# A nanobody against a DUF4440 domain-containing protein

The surface this nanobody covers has two parts: one face of a helix near the target's N-terminus, and a neighboring stretch of β-strand. The target is a DUF4440 domain-containing protein from Pseudomonadota. Every structure and outcome here comes from a structure prediction model, and none has been tested experimentally.

Target sequence: MATSIHGNQTMNETDEVLAVAGRRATAMMAADVEGVALLLDERCVYTHSSGLTDTKESYIAALRKQAYIYHAVETVAVEHAVIIGHLVILNSVMRVSMTVKATGTSVDRKIKVTEMWVRDQEGPGWKLLISHSTNLA

Starting nanobody: QVQLVESGGGLVRPGGSLRLSCAASGSISNLNIMGWYRQAPGKQRELVARIIFETLTEYADSVKGRFTISRDNAKNAVYLQMNSLKPEDTAVYYCNARNIFDPKDNYWGQGTQVTVSS

The two are predicted to dock like this:
């Protein structure tokens, strides 16, 4: 993938963000905590469908403790994509299947997720700034 | 593995309509971006319309309001309804299907000619 500022007309910013969101999902399912951490902005605010809100630090700490085991993190649909400057906002339906390690409780449900991805000003990549999930009825 | 076959092209007068079809052989369940590109003589291939997963559509500015893309998963097909056709829509139209998560899963059809002429 070429992301030169001199122009690459084969992929747009929506495509780049969709691809990096997929890499985050793959890292989550693989329990690749460092892979997830590389994709989060230092200012990240992560609101789970339960209403729990994490910072980057607390979210990564929870992943290191393997509090959650992800079996599926899949994009079902992308309903909106908005590009504003160096920000891409995705509104998607996701399927999440996971087990809460401490209780053995399993979840397999669809959620609506709004993600805000910011272009890294010191590099060529994208970082997740905000994730906000809502359970679907 | 996956073959894409376009149909529905042809000669039409300005203001007319055409519906392009793209039928896929093989499984397309993991192909999450499907769309239409076109190439006119002397120009680079350009995106016309695409559908991302099942709901997000994107259109070139030149075709917004005139063209509509749709996908029928039961028939393994994607369609482009082209209304209010103009001479500048004359091009070879190509179907593309790909997996945004795996660049190796990127398939093109052979193209279908659309000619808009008096």
């Amino acid at each position: 993938m070429a992301t030169s500022i001199h122009g690459n007309q084969t992929m747009n910013e929506t495509d780049e963000v969709l691809a990096v969101a997929g890499r985050r999902a793959t890292a989550m399912m693989a329990a690749d905590v460092e892979g997830v951490a590389l994709l989060l902005d230092e200012r990240c605010v992560y609101t789970h469908s339960s209403g729990l809100t994490d910072t980057k630090e607390s979210y990564i700490a929870a992943l290191r403790k393997q509090a959650y085991i992800y079996h599926a993190v899949e994009t079902v649909a992308v309903e909106h994509a908005v590009i504003i400057g160096h920000l891409v906002i995705l509104n998607s339906v996701m399927r999440v299947s996971m087990t809460v390690k401490a209780t053995g409780t399993s979840v397999d449900r669809k959620i609506k997720v709004t993600e805000m991805w910011v272009r890294d000003q010191e590099g060529p990549g994208w970082k997740l700034l905000i994730s906000h999930s809502t359970n679907l009825a | 593995q996956v073959q894409l076959v376009e149909s529905g092209g042809g000669l039409v007068r300005p203001g007319g309509s055409l519906r392009l079809s793209c039928a896929a052989s093989g499984s397309i369940s993991n192909l999450n971006i499907m769309g239409w590109y076109r190439q006119a003589p002397g120009k680079q291939r350009e995106l016309v319309a695409r559908i991302i997963f099942e709901t997000l559509t994107e259109y070139a500015d030149s075709v917004k309001g005139r063209f509509t893309i749709s996908r029928d998963n039961a028939k393994n097909a994607v369609y482009l309804q082209m209304n209010s056709l103009k001479p500048e829509d004359t091009a070879v139209y190509y179907c593309n299907a790909r997996n945004i998560f795996d660049p190796k899963d990127n398939y093109w059809g052979q193209g279908t000619q659309v000619t808009v002429s008096s």

Residues are numbered sequentially along each chain, without an antibody numbering scheme. At the outset, the binder's Phe53, Thr55 and Leu56, in CDR2, lie along the target strand around Val78. Its Arg50 (CDR2) and Arg98 (CDR3) form salt bridges with Asp15 on the target helix, while CDR3's Ile100 and Phe101 rest on that helix. Every swap is in the binder, and each variant is built from and compared with the current lead, initially the starting design.

## CDR2 on the strand, CDR3 on the helix

For Glu54Leu/Leu56Gln/Ile100Phe, the predicted binding verdict is strongly unfavorable. Glu54 has no steady contact, but Leu56 lies against the target's Val78 and His80, and Ile100 against its Asp15 and Ala19. The variant cannot be placed reliably. Polar glutamine on the strand or a bulky ring on the helix could be responsible.

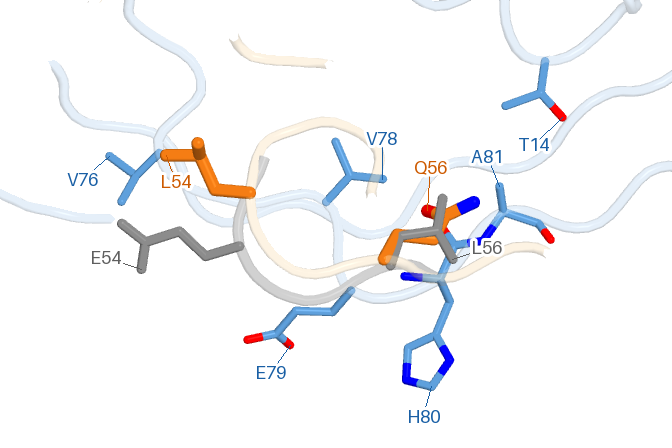
Leu56Gln and Glu54Leu, overlaid on the earlier pose near target Val76, Val78 and His80, with old side chains gray, new ones orange and target residues blue. These views use one predicted model apiece and draw its polar contacts as dashes; the text follows the consensus of the predictions, so the two can differ.

The next change is Ile33Lys/Phe53Ser, and the computed outcome is a steep decline. Ile33, in CDR1, only grazes target Asp15, whereas Phe53 covers the strand's Thr75, Ala77 and Val78. No dependable pose emerges, plausibly because serine is too small and polar to cover that patch.

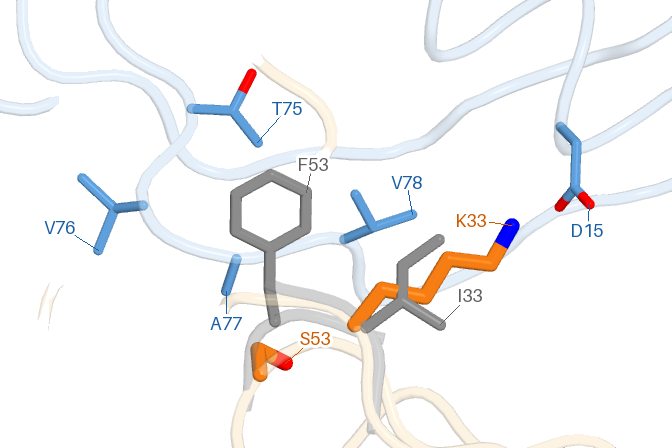
Phe53Ser and Ile33Lys, overlaid on the earlier pose beside target Asp15, Thr75, Ala77 and Val78.

There is reason to expect that Leu56Tyr/Phe101Leu weakens binding. Besides packing on the strand, Leu56 makes a backbone hydrogen bond with target Val78, and Phe101 lies over target Gly22. The variant's position is uncertain, though a larger side chain at 56 might disturb that close backbone pairing.

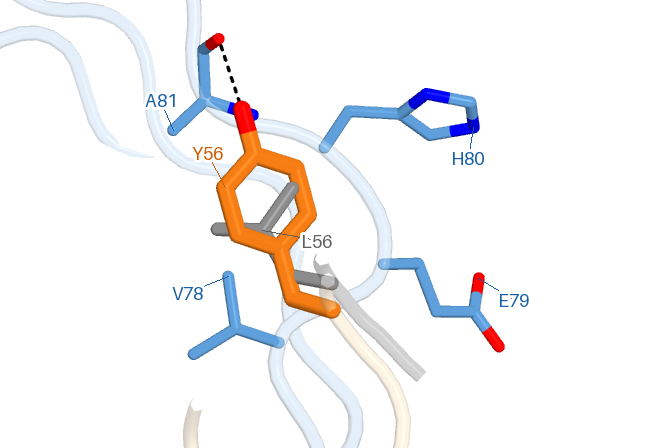
Leu56Tyr beside target Val78, Glu79, His80 and Ala81.

Glu54Tyr/Ile100Leu/Phe101Val leaves the predicted hold on the target much looser. These swaps reshape both CDR3 side chains lying along the target helix from Asp15 to Gly22, and the model finds no convincing arrangement. Both remain hydrophobic, so that property alone does not guarantee a fit.

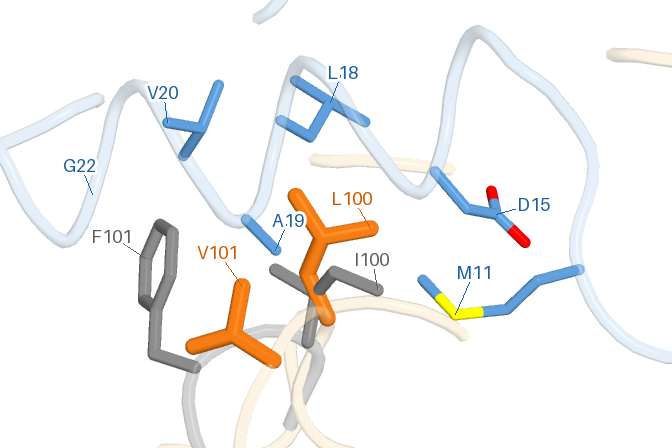
Phe101Val and Ile100Leu, overlaid on the earlier pose near target Asp15, Leu18, Ala19 and Gly22.

With Arg50Glu/Phe53Tyr/Phe101Asn, the modelled verdict is about neutral, and the lead stays. Position 50 gives up its hydrogen bond to target Asn12 and its salt bridge to Asp15, now facing that aspartate with a like charge. Tyr53 keeps the strand packing, while Asn101 only brushes the helix.

The binder shifts and loses Leu56's backbone bond, but its Glu58 gains a hydrogen bond to target Thr14 and its Ile100 reaches target Leu18. These gains may offset the losses.

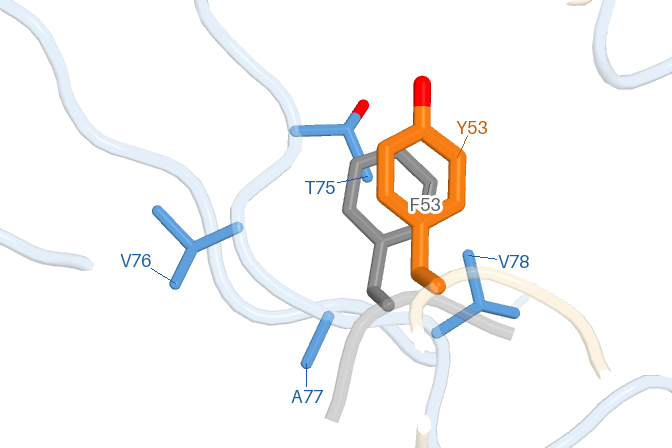
Phe53Tyr against target Thr75, Val76, Ala77 and Val78.

The binder next receives Thr57Ile/Phe101Tyr, and the predicted result is an improvement. Position 57 has no steady contact before or after. Tyr101 covers target Gly22 as phenylalanine did; glycine has no side chain, so a ring can lie close to the helix.

Elsewhere, binder Thr55 gains packing on target Ala77, binder Ile100 reaches target Met11, and binder Arg98 hydrogen-bonds to target Thr10. The benefit may therefore be indirect. Both swaps carry forward into the new lead.

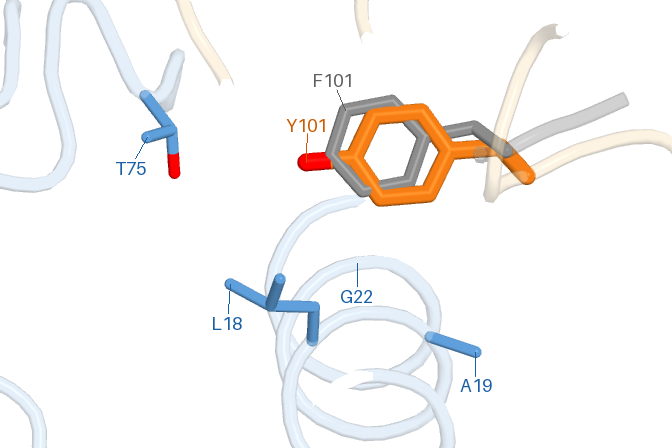
Phe101Tyr near target Leu18, Ala19 and Gly22.

## Around the target's Asp15 and Leu18

Ile52Met/Leu56Met/Ile100Gln is expected to make binding far weaker. In the lead, Ile52 skims target Leu18 and Val78, Leu56 sits on the strand, and Ile100 touches target Met11, Asp15 and Ala19. Three branched hydrophobic residues give way to more flexible ones, one of them polar, which may explain why no clear pose forms.

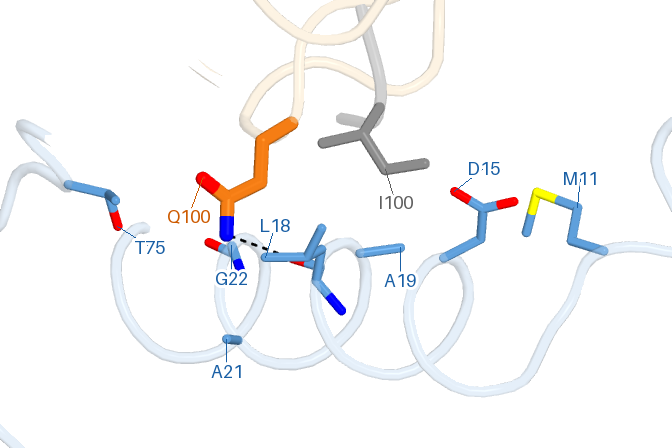
Ile100Gln near target Met11, Asp15, Leu18 and Ala19.

After Arg98Lys/Tyr101Lys, the computed grip is much looser. Arg98 engages both Thr10 and Asp15 on the target, and Tyr101 covers its Gly22. The variant has no trustworthy placement. Position 98 keeps its charge, so trading the ring at 101 for a charged chain seems the more disruptive swap, though neither is tested alone.

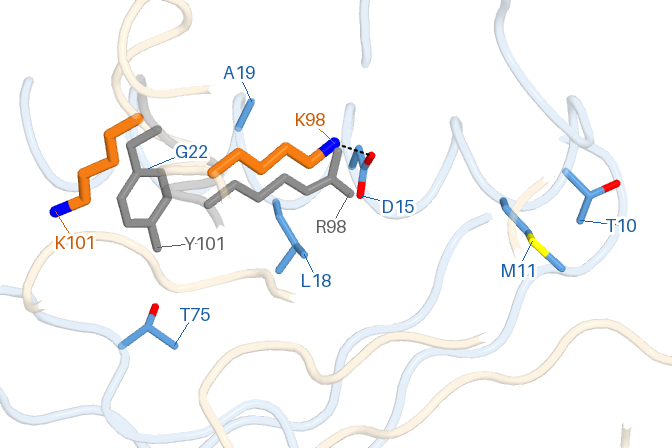
Arg98Lys and Tyr101Lys near target Thr10, Asp15, Ala19 and Gly22.

For Ile52Tyr/Phe53Tyr, the prediction is strongly unfavorable. Tyr52 reaches well beyond isoleucine, packing on target Thr14, Asp15 and Leu18 and hydrogen-bonding to Asp15, while Tyr53 retains the strand contacts. The binder shifts, however: its Arg98 loses hydrogen bonding to target Thr10, its Trp108 leaves that residue, and its Ile100 leaves target Met11. Here the new contacts may come from wedging the partners out of position.

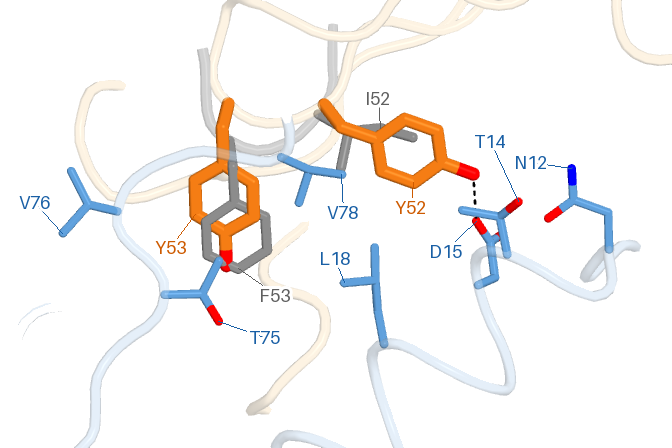
Phe53Tyr and Ile52Tyr near target Thr14, Asp15, Leu18, Thr75 and Val78.

Another variant carries Phe53Ser/Arg98Gln, and modelled binding declines sharply. It removes both the ring on the target strand and a positive charge paired with target Asp15. The complex cannot be positioned with confidence, as in the earlier variant with serine at 53.

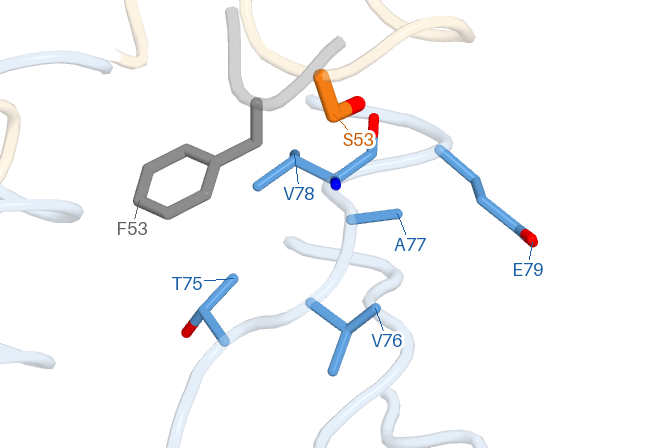
Phe53Ser, overlaid on the earlier pose beside target Thr75, Ala77 and Val78.

## The strand near Glu79 and the helix face

There is reason to expect stronger binding from Thr55Arg/Ile100Val. Thr55 hydrogen-bonds to the backbone of target Val78; Arg55 gives that up but keeps the Ala77 packing and forms a salt bridge with target Glu79. The smaller Val100 stays on target Asp15 and trades Met11 and Ala19 for Leu18.

Binder Phe53 also gains a backbone hydrogen bond with target Val78, while Tyr37, Arg98 and Trp108 lose contacts with target Thr10. Charge pairing and a closer strand fit plausibly outweigh those losses. This becomes the current lead.

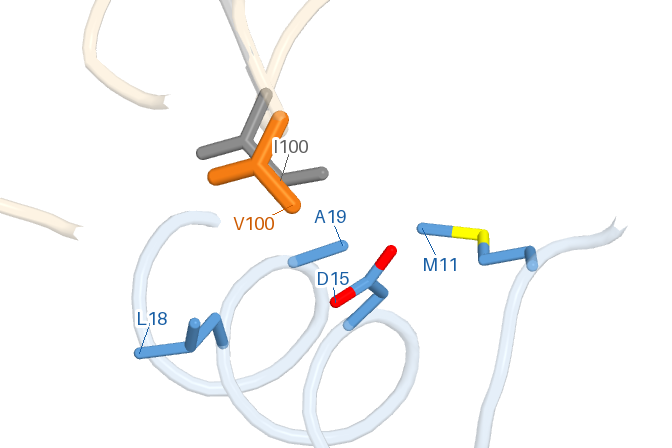
Ile100Val beside target Met11, Asp15, Leu18 and Ala19.

Ile33Tyr/Arg55Phe/Asn106Ser greatly loosens the predicted hold. Ile33 has only a glancing contact with target Asp15 and Asn106 no steady one, but phenylalanine at 55 cannot pair with target Glu79. No reliable pose remains. The lost charge is one suspect and the added bulk at 33 another.

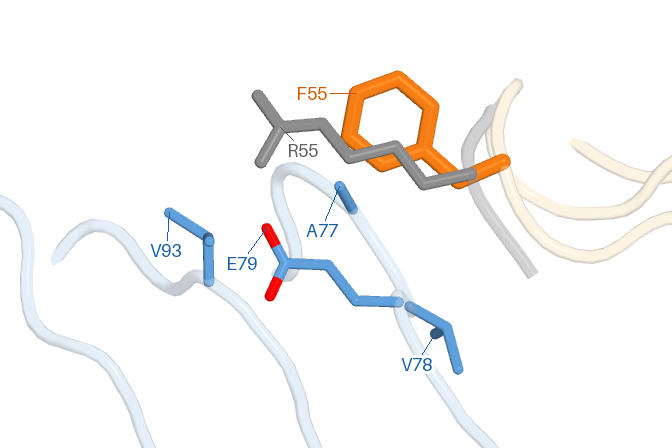
Arg55Phe near target Ala77, Val78, Glu79 and Val93.

On Leu56Tyr/Val100Lys/Tyr101Glu, the computed verdict is heavily unfavorable. Charges replace the side chains packed on the target's Asp15, Leu18, Ala19 and Gly22, and the leucine on the strand is enlarged again. The binder finds no definite seat. Lysine might seem a partner for Asp15, but the rest of this patch is nonpolar and probably accommodates charges poorly.

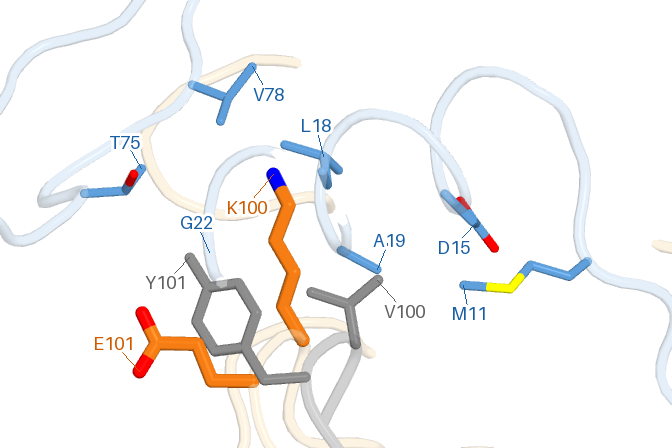
Val100Lys and Tyr101Glu, overlaid on the earlier pose near target Asp15, Leu18, Ala19 and Gly22.

## The helix around Met11 and Thr14

The next change is Glu58Gln/Tyr59Leu/Arg98Lys, and predicted binding improves. Glu58 only skirts target Asn12 and Thr14, whereas neutral Gln58 hydrogen-bonds to Thr14. Position 59 makes no steady contact either way. Lys98 preserves the salt bridge to target Asp15, so lysine can serve here.

The pose shifts, bringing the binder's Arg50 and its framework residues Tyr37 and Leu47 against target Met11. Covering that hydrophobic side chain probably helps, though no single swap can be credited. All three enter the current lead.

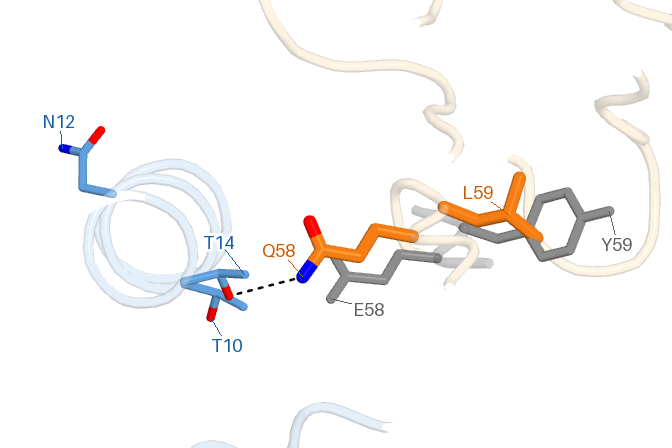
Glu58Gln and Tyr59Leu near target Thr10, Asn12 and Thr14.

Ile33Leu/Glu54Tyr is expected to weaken binding greatly. Before and after, position 33 just brushes target Asp15 and position 54 just brushes target Val76. Binder Gln58 loses its hydrogen bond to target Thr14, but the contacts do not explain so large a drop.

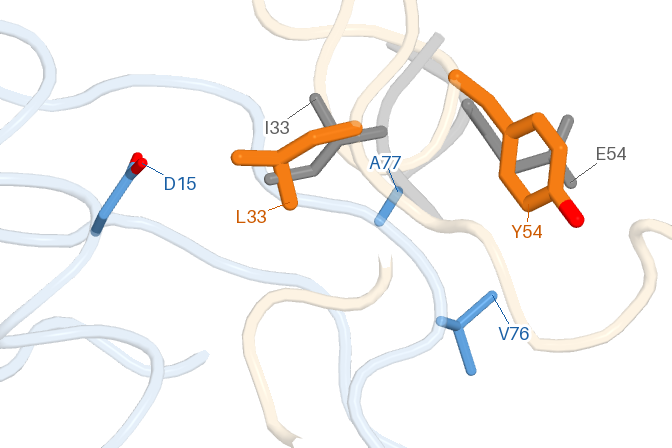
Ile33Leu and Glu54Tyr near target Asp15, Val76 and Ala77.

Ile52Leu/Lys98Tyr/Tyr101Leu leaves the modelled hold looser. Leu52 remains at the fringe of the contact, and Leu101 still packs on target Ala19 and Gly22. Tyr98 offers target Asp15 only a hydrogen bond in place of the salt bridge. The binder also shifts, taking its Tyr37, Leu47 and Arg50 off target Met11, and both losses plausibly contribute.

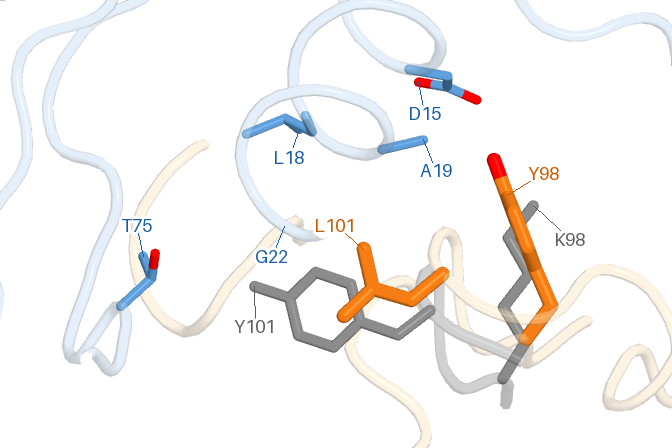
Tyr101Leu and Lys98Tyr near target Asp15, Leu18, Ala19 and Gly22.

## The strand from Thr75 to Glu79

For Phe53Tyr/Arg55Ser, the predicted verdict is strongly unfavorable. Tyr53 keeps the strand packing but loses phenylalanine's contact with target Leu18 and its backbone bond to Val78. Ser55 hydrogen-bonds to the Val78 backbone, leaving the Glu79 salt bridge behind.

Binder Ile52 gains packing on target Val78, while Tyr37 leaves target Met11 and Gln58 loses its bond to target Thr14. Since Tyr53 also appears in a neutral variant, the lost charge may matter more.

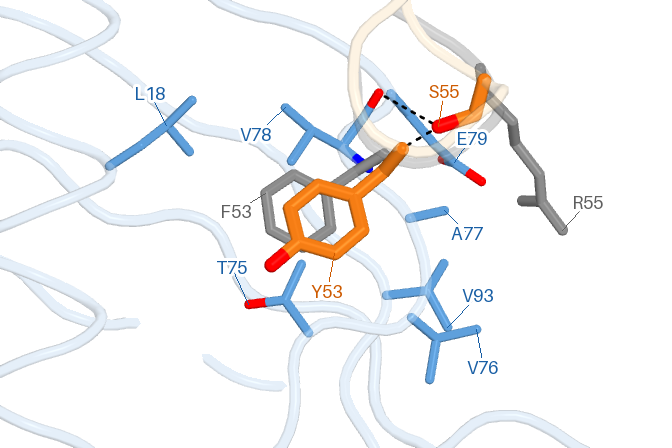
Phe53Tyr and Arg55Ser near target Leu18, Ala77, Val78 and Glu79.

With Phe53Trp/Tyr101Thr, the computed outcome is a decline. Trp53 covers the same strand residues and hydrogen-bonds to the backbone of target Thr75, but gives up the Leu18 packing and the Val78 backbone bond. Thr101 still touches target Ala19 and Gly22, and binder Ile52 gains packing on target Val78. A poorer fit at 53 or thinner coverage at 101 could account for the result.

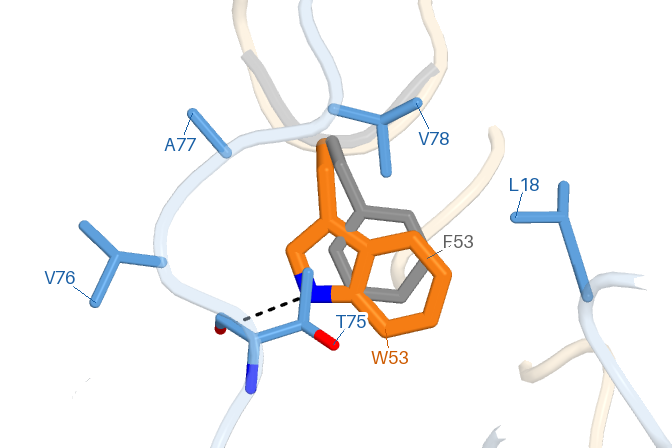
Phe53Trp near target Leu18, Thr75, Ala77 and Val78.

## What this surface asks of a binder

The best design overall carries Thr55Arg/Thr57Ile/Glu58Gln/Tyr59Leu/Arg98Lys/Ile100Val/Phe101Tyr. It is predicted to bind far better than the starting nanobody, with moderate confidence in the modelled interface.

Its sequence: QVQLVESGGGLVRPGGSLRLSCAASGSISNLNIMGWYRQAPGKQRELVARIIFERLIQLADSVKGRFTISRDNAKNAVYLQMNSLKPEDTAVYYCNAKNVYDPKDNYWGQGTQVTVSS

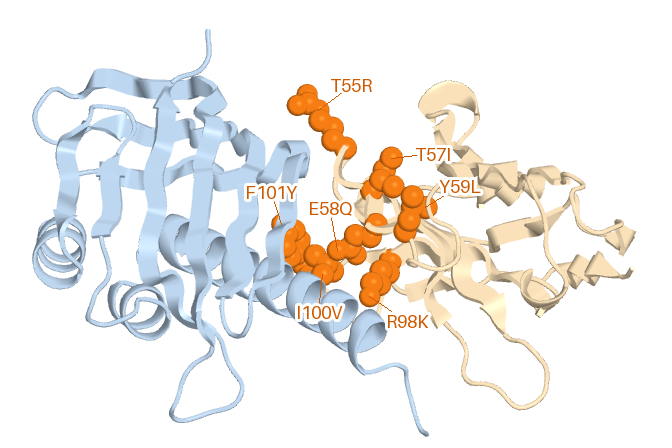
The whole final complex, with the target pale blue, the binder pale orange and side chains that differ from the start as orange spheres.

Because swaps always come in groups, preferences at single positions are inferences. Along the target strand, the predictions favor phenylalanine at binder position 53 and leucine at 56, both packing on Val78 and hydrogen-bonding to its backbone. Between them, arginine at 55 pairs with target Glu79.

On the helix, they favor positive charge facing target Asp15, from binder Lys98 and Arg50, although one variant reverses the charge at 50 without a net loss. They also favor a compact hydrophobic residue at 100 against target Leu18, tyrosine at 101 over target Ala19 and Gly22, and glutamine at 58 bonded to target Thr14. Binder Tyr37, Leu47 and Arg50 together cover target Met11.

The predictions disfavor variants that shrink 53 to serine, replace Leu56, enlarge 52, strip the positive charge from 55 or 98, or put charges at 100 or 101. Even lightly contacting positions call for care: every variant altering Ile33 or Glu54 is predicted to bind much more weakly.